# What Does the Surface Around Asp41 Ask of an Antibody?

What should an antibody offer to Asp41? This acidic residue sits on a strand of our target, a transcriptional antiterminator from Gammaproteobacteria, with Lys43 just two places along. On one side lies a helix carrying His12, Asp13, Glu16, Ile17 and Leu20; on the other, Lys54 and a loop containing Ser71 and Leu72.

Target: MMPVQPLSCDLHDYIEIACLYSYALKLTLTDSTVINAVAIDTKTSNKQEFIVVKDVKVESGKPEWTDNEHSLVEIPLKSLDKIEALSLNAKFGVIKF

The binder is an antibody Fv. Its heavy-chain Arg32 forms a salt bridge with Asp41, while light-chain Phe34 packs against Ile40 and Lys54.

Starting design: VH: EVQLQQSGPVLVKPGASVKISCKASGYTFTSRLMHWVRQSNGKSLEWIGRIGPRSGRTSYKHNFKDKASLTVDKSSSTAYMELHSLTSEDSAVYYCARGLFDYWGQGTTLTVSS VL: QAVVTQESALTTSPGETVTLTCRSSTGAVTDFNFANWVQEKPDHLFTGLIAGTSNRAPGVPARFSGSLIGDKAALTITGAQTEDEAIYFCALLYNPDFVFGGGTKLTVL

Co-folded model of the target and the binder:
């Protein structure tokens, strides 16, 4: 089993940017789950880093950590494969993890 | 046990600048965004802006872009708001509030008087 | 420029259910507005109650609930207590800015 690696500083900055501007995102997780959500906050807990999102809509897959339509969802950054900013004039297009 | 401890009340003359601090404890400072809000006349709340404490990047409401400058010092887990070119209309109580507005500082009263 | 409107004042009694509302000048309030509810008790004591329409902050009593009702965000207190006498603010996100309502003074008699 591969050890969990810390994310780079550049990747963390993009997550913070998404939250600062409340981007609509398309998130692809490492288990191939695809969801749409709106970024609202960052979080660190137990040495793990998360993006806090709202309005989660699962496009494919069934992530084990979420099934709540109107709740805030905390997604571990290490579970992200890709995020795509869907908001107009976003400061990034696609970030690969 | 999350606490946001703000600096004490400030009395200044018009035209001055002031810097208000907000020291966070009880959580990892860089894990959450920080908002700043003011309350004028003991009634209305105005959102000023927010800062990402990891990157130092900011987002301001348009009418505060030239009034406020938000910074952080990660080593001391402290957020700062500097207010510029103060007028009597800037007299208010200023608050820091954590990411989802769940925890608030105790407020810093700013009085701008000639 | 968006305006967020709340009732100026409401009166209730201990044990009653009361609902506070939060209206947007731009249209119906949706989950995209990330409605937040914050309580101000005397001497500027602010605490968050609800984030993102319905998510109760840790330690907030279960009698507080958030929802969307019609075109508005709503805070419902089921079985009001005397200590719930406070001013309640909502905040709505108009990406990327938050806008606060004028606050509702709740009196519990």
């Amino acid at each position: 089993m591969m050890p969990v690696q810390p994310l780079s500083c550049d990747l963390h900055d993009y997550i913070e940017i998404a939250c600062l501007y409340s981007y609509a995102l398309k998130l692809t997780l490492t288990d191939s789950t695809v969801i749409n959500a709106v970024a609202i906050d960052t979080k660190t807990s137990n040495k793990q880093e998360f993006i806090v999102v709202k309005d989660v809509k699962v496009e494919s897959g069934k992530p084990e950590w979420t099934d709540n339509e109107h709740s805030l969802v905390e997604i571990p950054l290490k579970s992200l494969d890709k995020i795509e900013a869907l908001s107009l004039n976003a400061k990034f297009g696609v970030i690969k993890f | 046990e999350v606490q946001l401890q703000q600096s004490g009340p400030v009395l200044v003359k018009p035209g001055a600048s002031v810097k208000i601090s907000c020291k966070a404890s009880g959580y990892t400072f860089t894990s959450r965004l920080m908002h700043w809000v003011r309350q004028s006349n003991g009634k209305s709340l105005e959102w000023i802006g927010r800062i990402g404490p990891r990157s130092g990047r900011t987002s301001y409401k348009h009418n505060f872009k030239d009034k406020a400058s938000l910074t952080v010092d990660k080593s001391s887990s402290t957020a700062y708001m500097e207010l510029h070119s103060l007028t009597s209309e800037d007299s208010a109580v200023y608050y820091c509030a954590r990411g989802l507005f769940d925890y608030w500082g105790q407020g810093t009263t700013l009085t701008v008087s000639s | 420029q968006a305006v967020v409107t709340q009732e100026s004042a409401l009166t209730t009694s201990p044990g009653e259910t009361v609902t506070l509302t939060c209206r947007s000048s731009t249209g119906a309030v949706t989950d995209f507005n990330f409605a937040n509810w914050v309580q101000e008790k005397p001497d500027h004591l602010f605490t968050g109650l609800i984030a993102g329409t319905s998510n109760r902050a840790p330690g907030v009593p279960a009698r507080f609930s958030g929802s969307l009702i019609g075109d508005k965000a709503a805070l419902t207190i089921t079985g009001a207590q005397t200590e719930d006498e406070a001013i309640y603010f909502c905040a709505l996100l108009y990406n990327p800015d938050f806008v606060f309502g004028g606050g509702t003074k709740l009196t519990v008699l």

Residues are numbered sequentially along each chain. Structures and outcomes alike are computed, not measured: a structure prediction model's confidence in the interface stands in for the effect of each mutation. Each mutant is built on the best design so far and compared with it.

## Heavy-chain p.Arg57Leu

Heavy-chain Arg57, in CDR-H2, packs on the target's Ile17. What happens when leucine replaces it? The mutant is predicted to bind better and becomes the best design so far. Leu57 still packs on Ile17, and heavy-chain Arg50 gains hydrogen bonds to Ser22 and the backbone of Cys19. Probably an uncharged, nonpolar side chain is simply a better match for isoleucine.

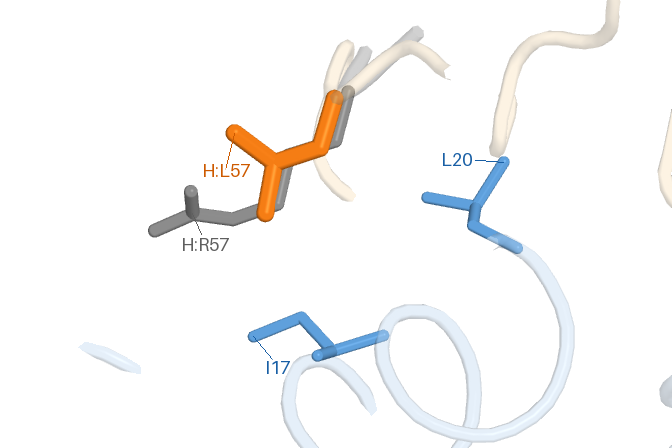
Heavy-chain p.Arg57Leu beside target Ile17 and Leu20, with the old side chain gray, the new one orange and target residues blue. Dashes in these pictures mark polar contacts in a single prediction; the text counts only contacts that most of the models share.

## Light-chain p.Asn55Asp with p.Ala57Ser

Light-chain Asn55, in CDR-L2, packs on Leu72, while nearby Ala57 has no steady target contact. What do aspartate at 55 and serine at 57 do together? There is a predicted gain, and both mutations are carried forward. Asp55 packs on Ser71 and Leu72, and its side chain hydrogen-bonds to the backbone of Leu72; Ser57 still touches nothing steadily. The new hydrogen bond may help, but the pair shares the credit.

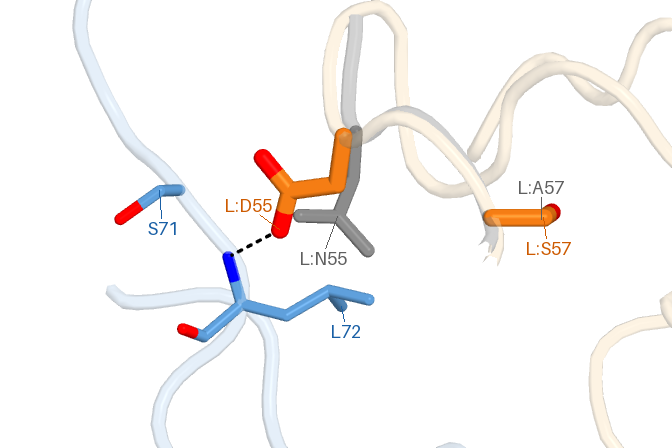
Light-chain p.Asn55Asp and p.Ala57Ser near target Ser71 and Leu72.

## Heavy-chain p.Arg32Tyr with light-chain p.Pro96Ala

Heavy-chain Arg32, in CDR-H1, bridges to Asp41 and packs on Lys43, despite the like charge there. Light-chain Pro96, in CDR-L3, packs on Tyr21. Can tyrosine and alanine take over? Predicted affinity decreases sharply, so the best design so far stands. Tyr32 packs on Lys43 and hydrogen-bonds to the backbone of Thr44, and Ala96 still meets Tyr21. Losing the salt bridge is a likely cost, though the two mutations are not separated.

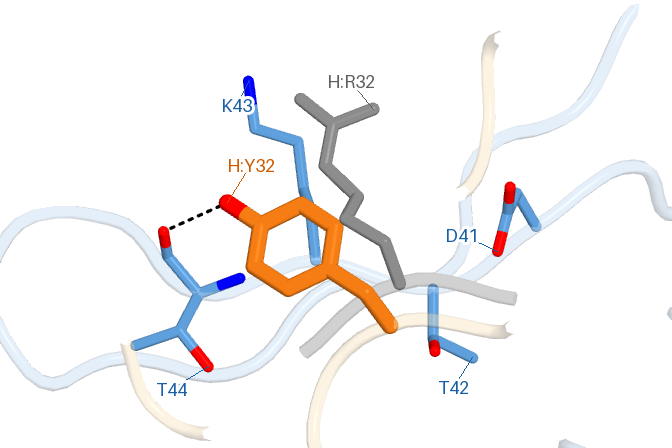
Heavy-chain p.Arg32Tyr near target Asp41, Lys43 and Thr44.

## Heavy-chain p.Arg32Leu with p.Leu100Val

What if position 32 becomes leucine, while Leu100 in CDR-H3, which packs on Asp41, shrinks to valine? This mutant is predicted to bind worse and is set aside. Leu32 only grazes Asp41, Thr42 and Lys43, and Val100 makes equally faint contact with Ile40 and Asp41. Leucine has no charge to offer Asp41, which probably matters, but Val100 may share the blame.

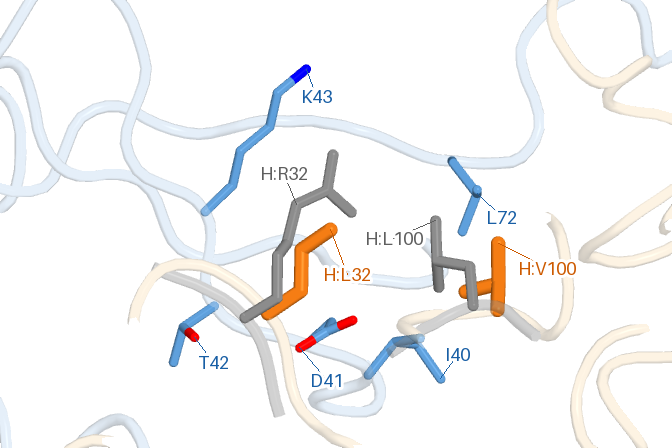
Heavy-chain p.Arg32Leu and p.Leu100Val near target Ile40, Asp41 and Lys43.

## Heavy-chain p.Gly99Ala

Next door in CDR-H3, Gly99 makes only slight contact with Asp41. Does one extra methyl group matter? The answer is a predicted loss, and glycine stays. Ala99 does pack on Asp41, but Leu100 no longer does. Perhaps the added bulk displaces a neighbor's contact; the modelled changes are too small to be sure.

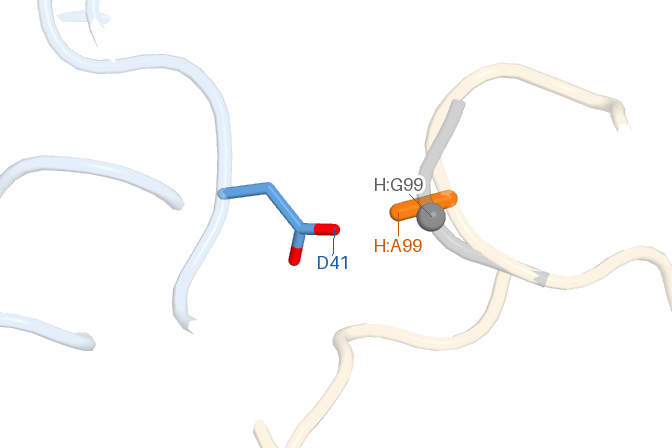
Heavy-chain p.Gly99Ala beside target Asp41.

## Light-chain p.Gly52Glu

Light-chain Gly52, in CDR-L2, uses its backbone to hydrogen-bond to Lys54. Glutamate would bring a negative charge close to that lysine. Is that an attraction worth having? Predicted binding is greatly reduced, and the mutant is dropped. The model finds no arrangement reliable enough for its contacts to be read. Opposite charges alone would suggest the reverse, so the size of the new side chain may be the problem.

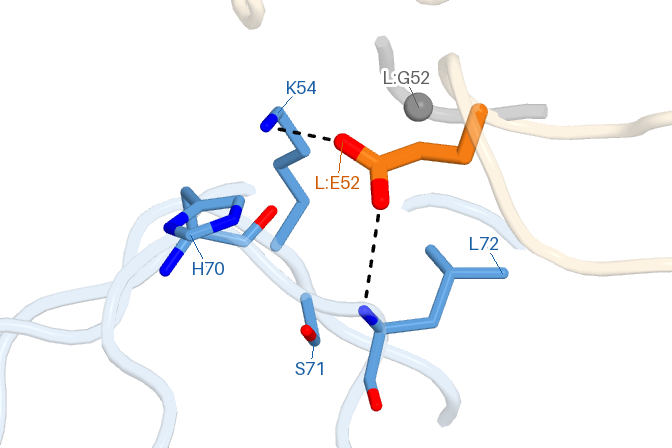
Light-chain p.Gly52Glu near target Lys54, His70, Ser71 and Leu72.

## Heavy-chain p.Ser31Tyr with p.Arg32Gln

Heavy-chain Ser31 hydrogen-bonds through its backbone to Thr42 and Lys43 and packs on Thr44; Arg32 holds its salt bridge with Asp41. What do tyrosine and glutamine make of these places? A large predicted loss, and neither is kept. Tyr31 keeps the Thr42 bond and gains a hydrogen bond to Glu49, but the backbone pairing with Lys43 goes. Gln32 packs on Lys43 without bridging to Asp41. It is polar but uncharged, a plausible weakness, though Tyr31 changes too.

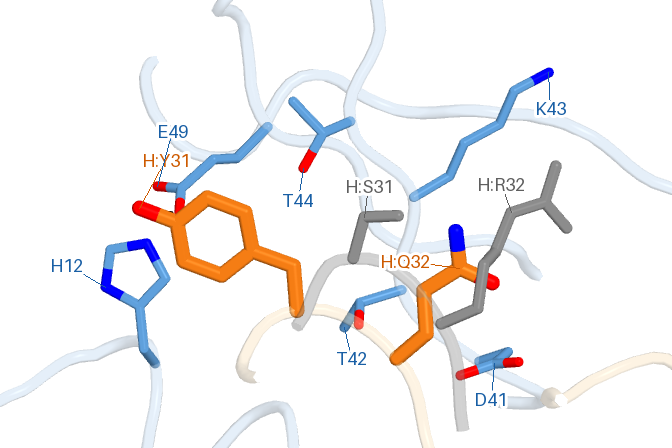
Heavy-chain p.Ser31Tyr and p.Arg32Gln near target Asp41, Lys43, Thr44 and Glu49.

## Heavy-chain p.Arg50Lys

Heavy-chain Arg50, in CDR-H2, packs on Leu20, and its side chain hydrogen-bonds to Ser22 and to the backbones of Cys19 and Leu20. Will lysine, with the same charge, do as well? It is predicted to bind worse, so arginine remains. Lys50 keeps its packing and the bond to Leu20's backbone, but not those to Cys19 and Ser22. Positive charge alone, it seems, does not replace arginine's wider hydrogen bonding.

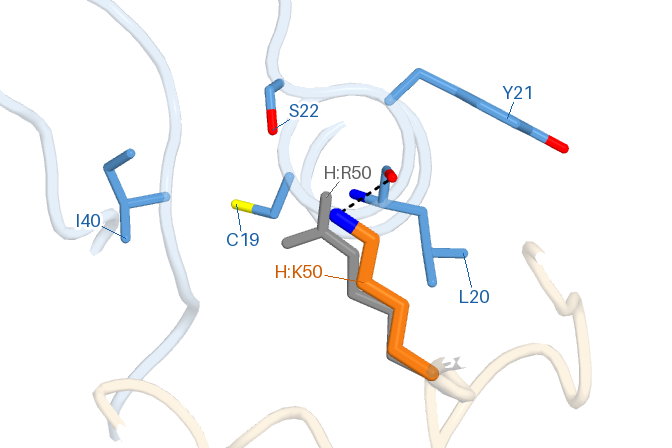
Heavy-chain p.Arg50Lys near target Cys19, Leu20 and Ser22.

## Heavy-chain p.Ser55Tyr

Heavy-chain Ser55, also in CDR-H2, packs on Asp13 and hydrogen-bonds to Glu16 through both backbone and side chain. Does a large aromatic ring improve on it? Predicted affinity decreases, and serine is retained. Tyr55 packs on Asp13 and Glu16 and keeps the backbone bond, but its side chain makes no hydrogen bond to Glu16, and heavy-chain Arg54 stops packing on His12. Bulk may be poorly suited here.

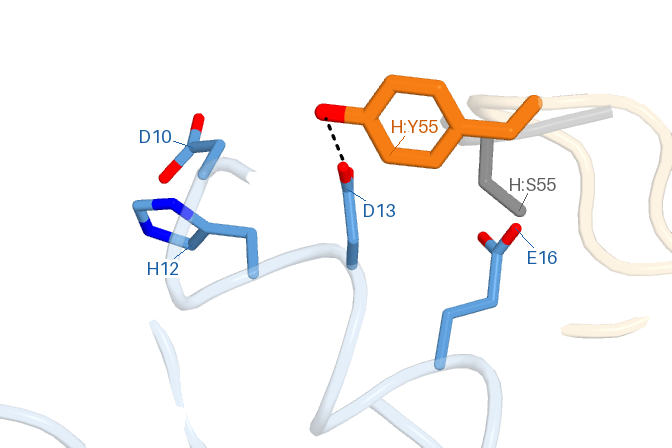
Heavy-chain p.Ser55Tyr near target His12, Asp13 and Glu16.

## Heavy-chain p.Ser55Arg with light-chain p.Gly52Ser

Since Asp13 and Glu16 are both acidic, would arginine at heavy-chain 55 suit them? Here it arrives with serine at light-chain 52, where glycine's backbone bonds to Lys54. The predicted loss is large, and the best design so far is unchanged. Neither new residue has a placement firm enough to interpret. Charge would favor the arginine, so its size is a possible culprit, but Ser52 cannot be cleared.

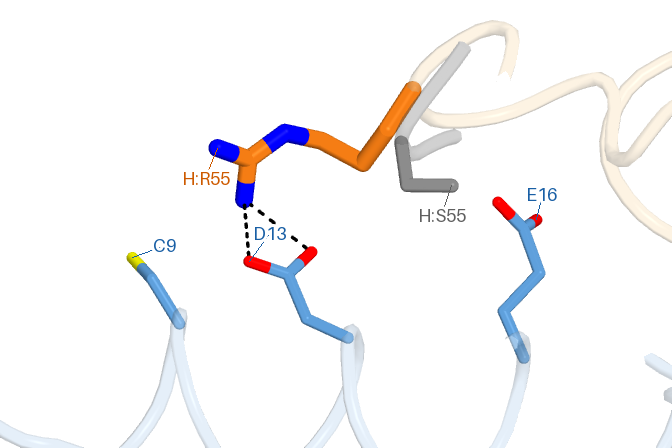
Heavy-chain p.Ser55Arg near target Asp13 and Glu16.

## Heavy-chain p.Arg50Asp

Back to heavy-chain Arg50 and its bonds to Cys19, Leu20 and Ser22. What if its charge is reversed and its side chain shortened? Aspartate is predicted to bind far worse, and it is rejected. The model offers no dependable pose, so no new contacts can be described. Most likely a short acidic side chain cannot stand in for arginine's reach and hydrogen bonding.

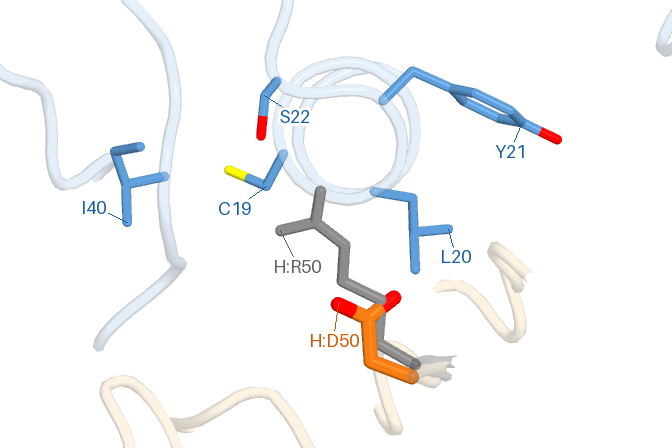
Heavy-chain p.Arg50Asp laid onto the earlier design's pose, near target Cys19, Leu20 and Ser22.

## Light-chain p.Phe34Tyr

Light-chain Phe34, in CDR-L1, packs on Ile40, Lys54 and Leu72. Tyrosine keeps the ring and adds one hydroxyl. How much can that matter? A great deal: predicted binding is strongly reduced, and phenylalanine stays. Yet Tyr34 packs on the same three residues, so its contacts do not explain the size of the loss. A polar group beside Ile40 and Leu72 may be unwelcome.

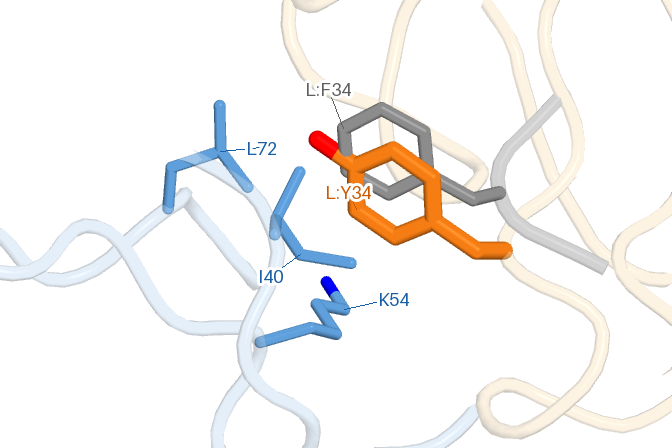
Light-chain p.Phe34Tyr near target Ile40, Lys54 and Leu72.

## Light-chain p.Asp31Asn with p.Asp55Asn

Light-chain Asp31 packs on Lys54, and Asp55 packs on Ser71 and Leu72 while bonding to Leu72's backbone. Do these places need their negative charges? With both turned to asparagine, there is a large predicted loss, and both aspartates remain. Asn31 makes only glancing contact with Lys54 and Asp55 of the target; binder Asn55 packs on Leu72 alone. Losing a charge that complements Lys54 may hurt, but the mutations cannot be told apart.

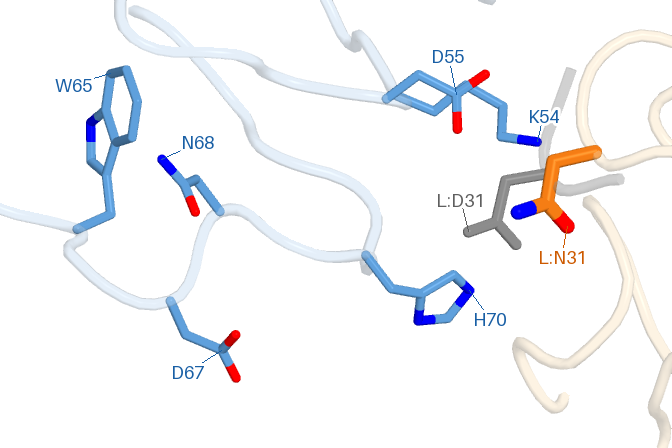
Light-chain p.Asp31Asn near target Lys54, Asp55 and His70.

## Heavy-chain p.Gly52Ala

Heavy-chain Gly52, in CDR-H2, lies close to Glu16 and Leu20 but scarcely contacts them. What does a single methyl group do here? Predicted affinity increases greatly, and Ala52 joins the best design so far. It packs on both residues, while Arg54 packs on Glu16 and Leu57 reaches Asp13. Some contacts are lost, including Arg54's salt bridge with Glu49. A small nonpolar group probably fills space beside Leu20.

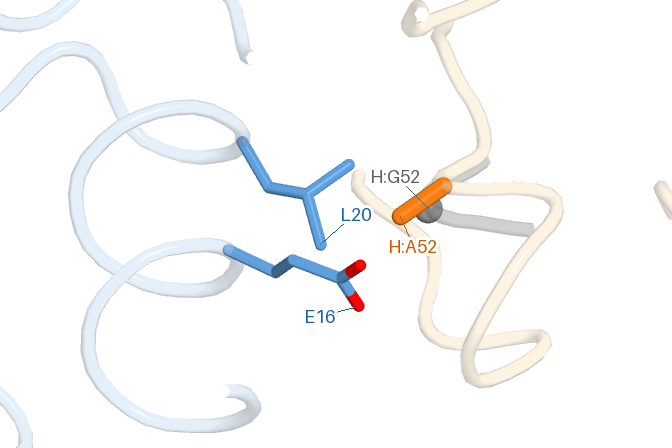
Heavy-chain p.Gly52Ala near target Glu16 and Leu20.

## Heavy-chain p.Leu100His with light-chain p.Leu93Asn

Heavy-chain Leu100 now packs on Leu72, and light-chain Leu93, in CDR-L3, packs on Ser22. Could histidine and asparagine, both more polar, do better? They are predicted to bind much worse and go no further. Oddly, His100 packs on Ile40, Asp41 and Leu72, and Asn93 hydrogen-bonds to Ser22. These contacts do not explain the loss, nor can it be assigned to either mutation.

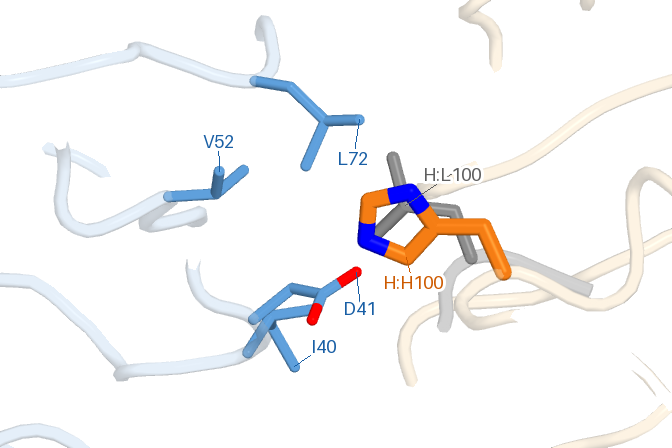
Heavy-chain p.Leu100His near target Ile40, Asp41 and Leu72.

## Light-chain p.Phe34Ser

Return to light-chain Phe34, packed on Ile40, Lys54 and Leu72. What if the ring disappears altogether? Serine brings a large predicted loss, and phenylalanine is kept again. Ser34 packs only on Lys54. New hydrogen bonds from light-chain Gly52 and Ser54 to Ser71 do not make up for it. A small polar side chain probably cannot cover Ile40 and Leu72.

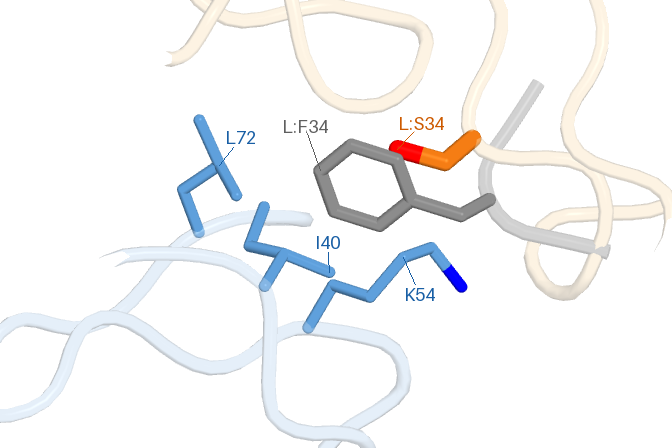
Light-chain p.Phe34Ser near target Ile40, Lys54 and Leu72.

## Heavy-chain p.Leu100Thr

Does heavy-chain Leu100, packed on Leu72, need to be leucine? With threonine, predicted binding is essentially unchanged, so the best design so far keeps its leucine. Thr100 lightly touches Ile40, Asp41 and Leu72, and Arg32 now packs on Asp41. Perhaps this edge contact contributes little.

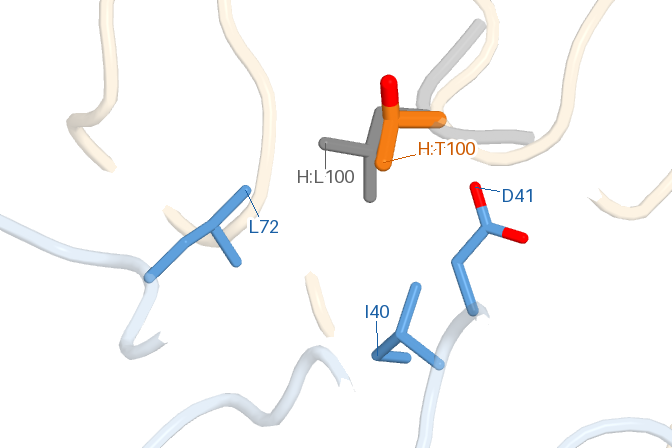
Heavy-chain p.Leu100Thr near target Ile40, Asp41 and Leu72.

## What does this target want?

The overall best design carries heavy-chain p.Arg57Leu and p.Gly52Ala with light-chain p.Asn55Asp and p.Ala57Ser. It is predicted to bind far better than the start.

Final design: VH: EVQLQQSGPVLVKPGASVKISCKASGYTFTSRLMHWVRQSNGKSLEWIGRIAPRSGLTSYKHNFKDKASLTVDKSSSTAYMELHSLTSEDSAVYYCARGLFDYWGQGTTLTVSS VL: QAVVTQESALTTSPGETVTLTCRSSTGAVTDFNFANWVQEKPDHLFTGLIAGTSDRSPGVPARFSGSLIGDKAALTITGAQTEDEAIYFCALLYNPDFVFGGGTKLTVL

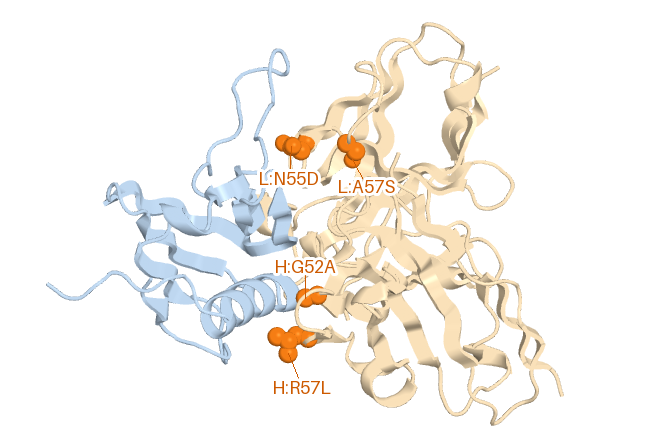
The whole final complex, with the target pale blue, the binder pale orange and the side chains that differ from the start as orange spheres.

So what do the predictions favor? Against the helix, they favor small or nonpolar heavy-chain residues: alanine at 52 beside Leu20, leucine at 57 against Ile17, and serine at 55 near Glu16, where tyrosine does worse. Heavy-chain Arg50 should stay arginine, since neither lysine nor aspartate replaces it.

Toward Asp41, they favor arginine at heavy-chain 32. Tyrosine, leucine and glutamine all accompany losses, though always with a second mutation. Glycine is preferred at 99, while 100 accepts leucine or threonine.

On the light chain, Phe34 is the clearest demand: aromatic and without a hydroxyl, against Ile40 and Leu72. Aspartates at 31 and 55 look favorable near Lys54 and Leu72, but they were never tested singly. Gly52 is best left alone; glutamate there is predicted to be costly, and serine was tried only alongside another mutation.

What should be avoided? Bulk at heavy-chain 55 and light-chain 52, polar groups at light-chain 34, and the loss of arginine at heavy-chain 50.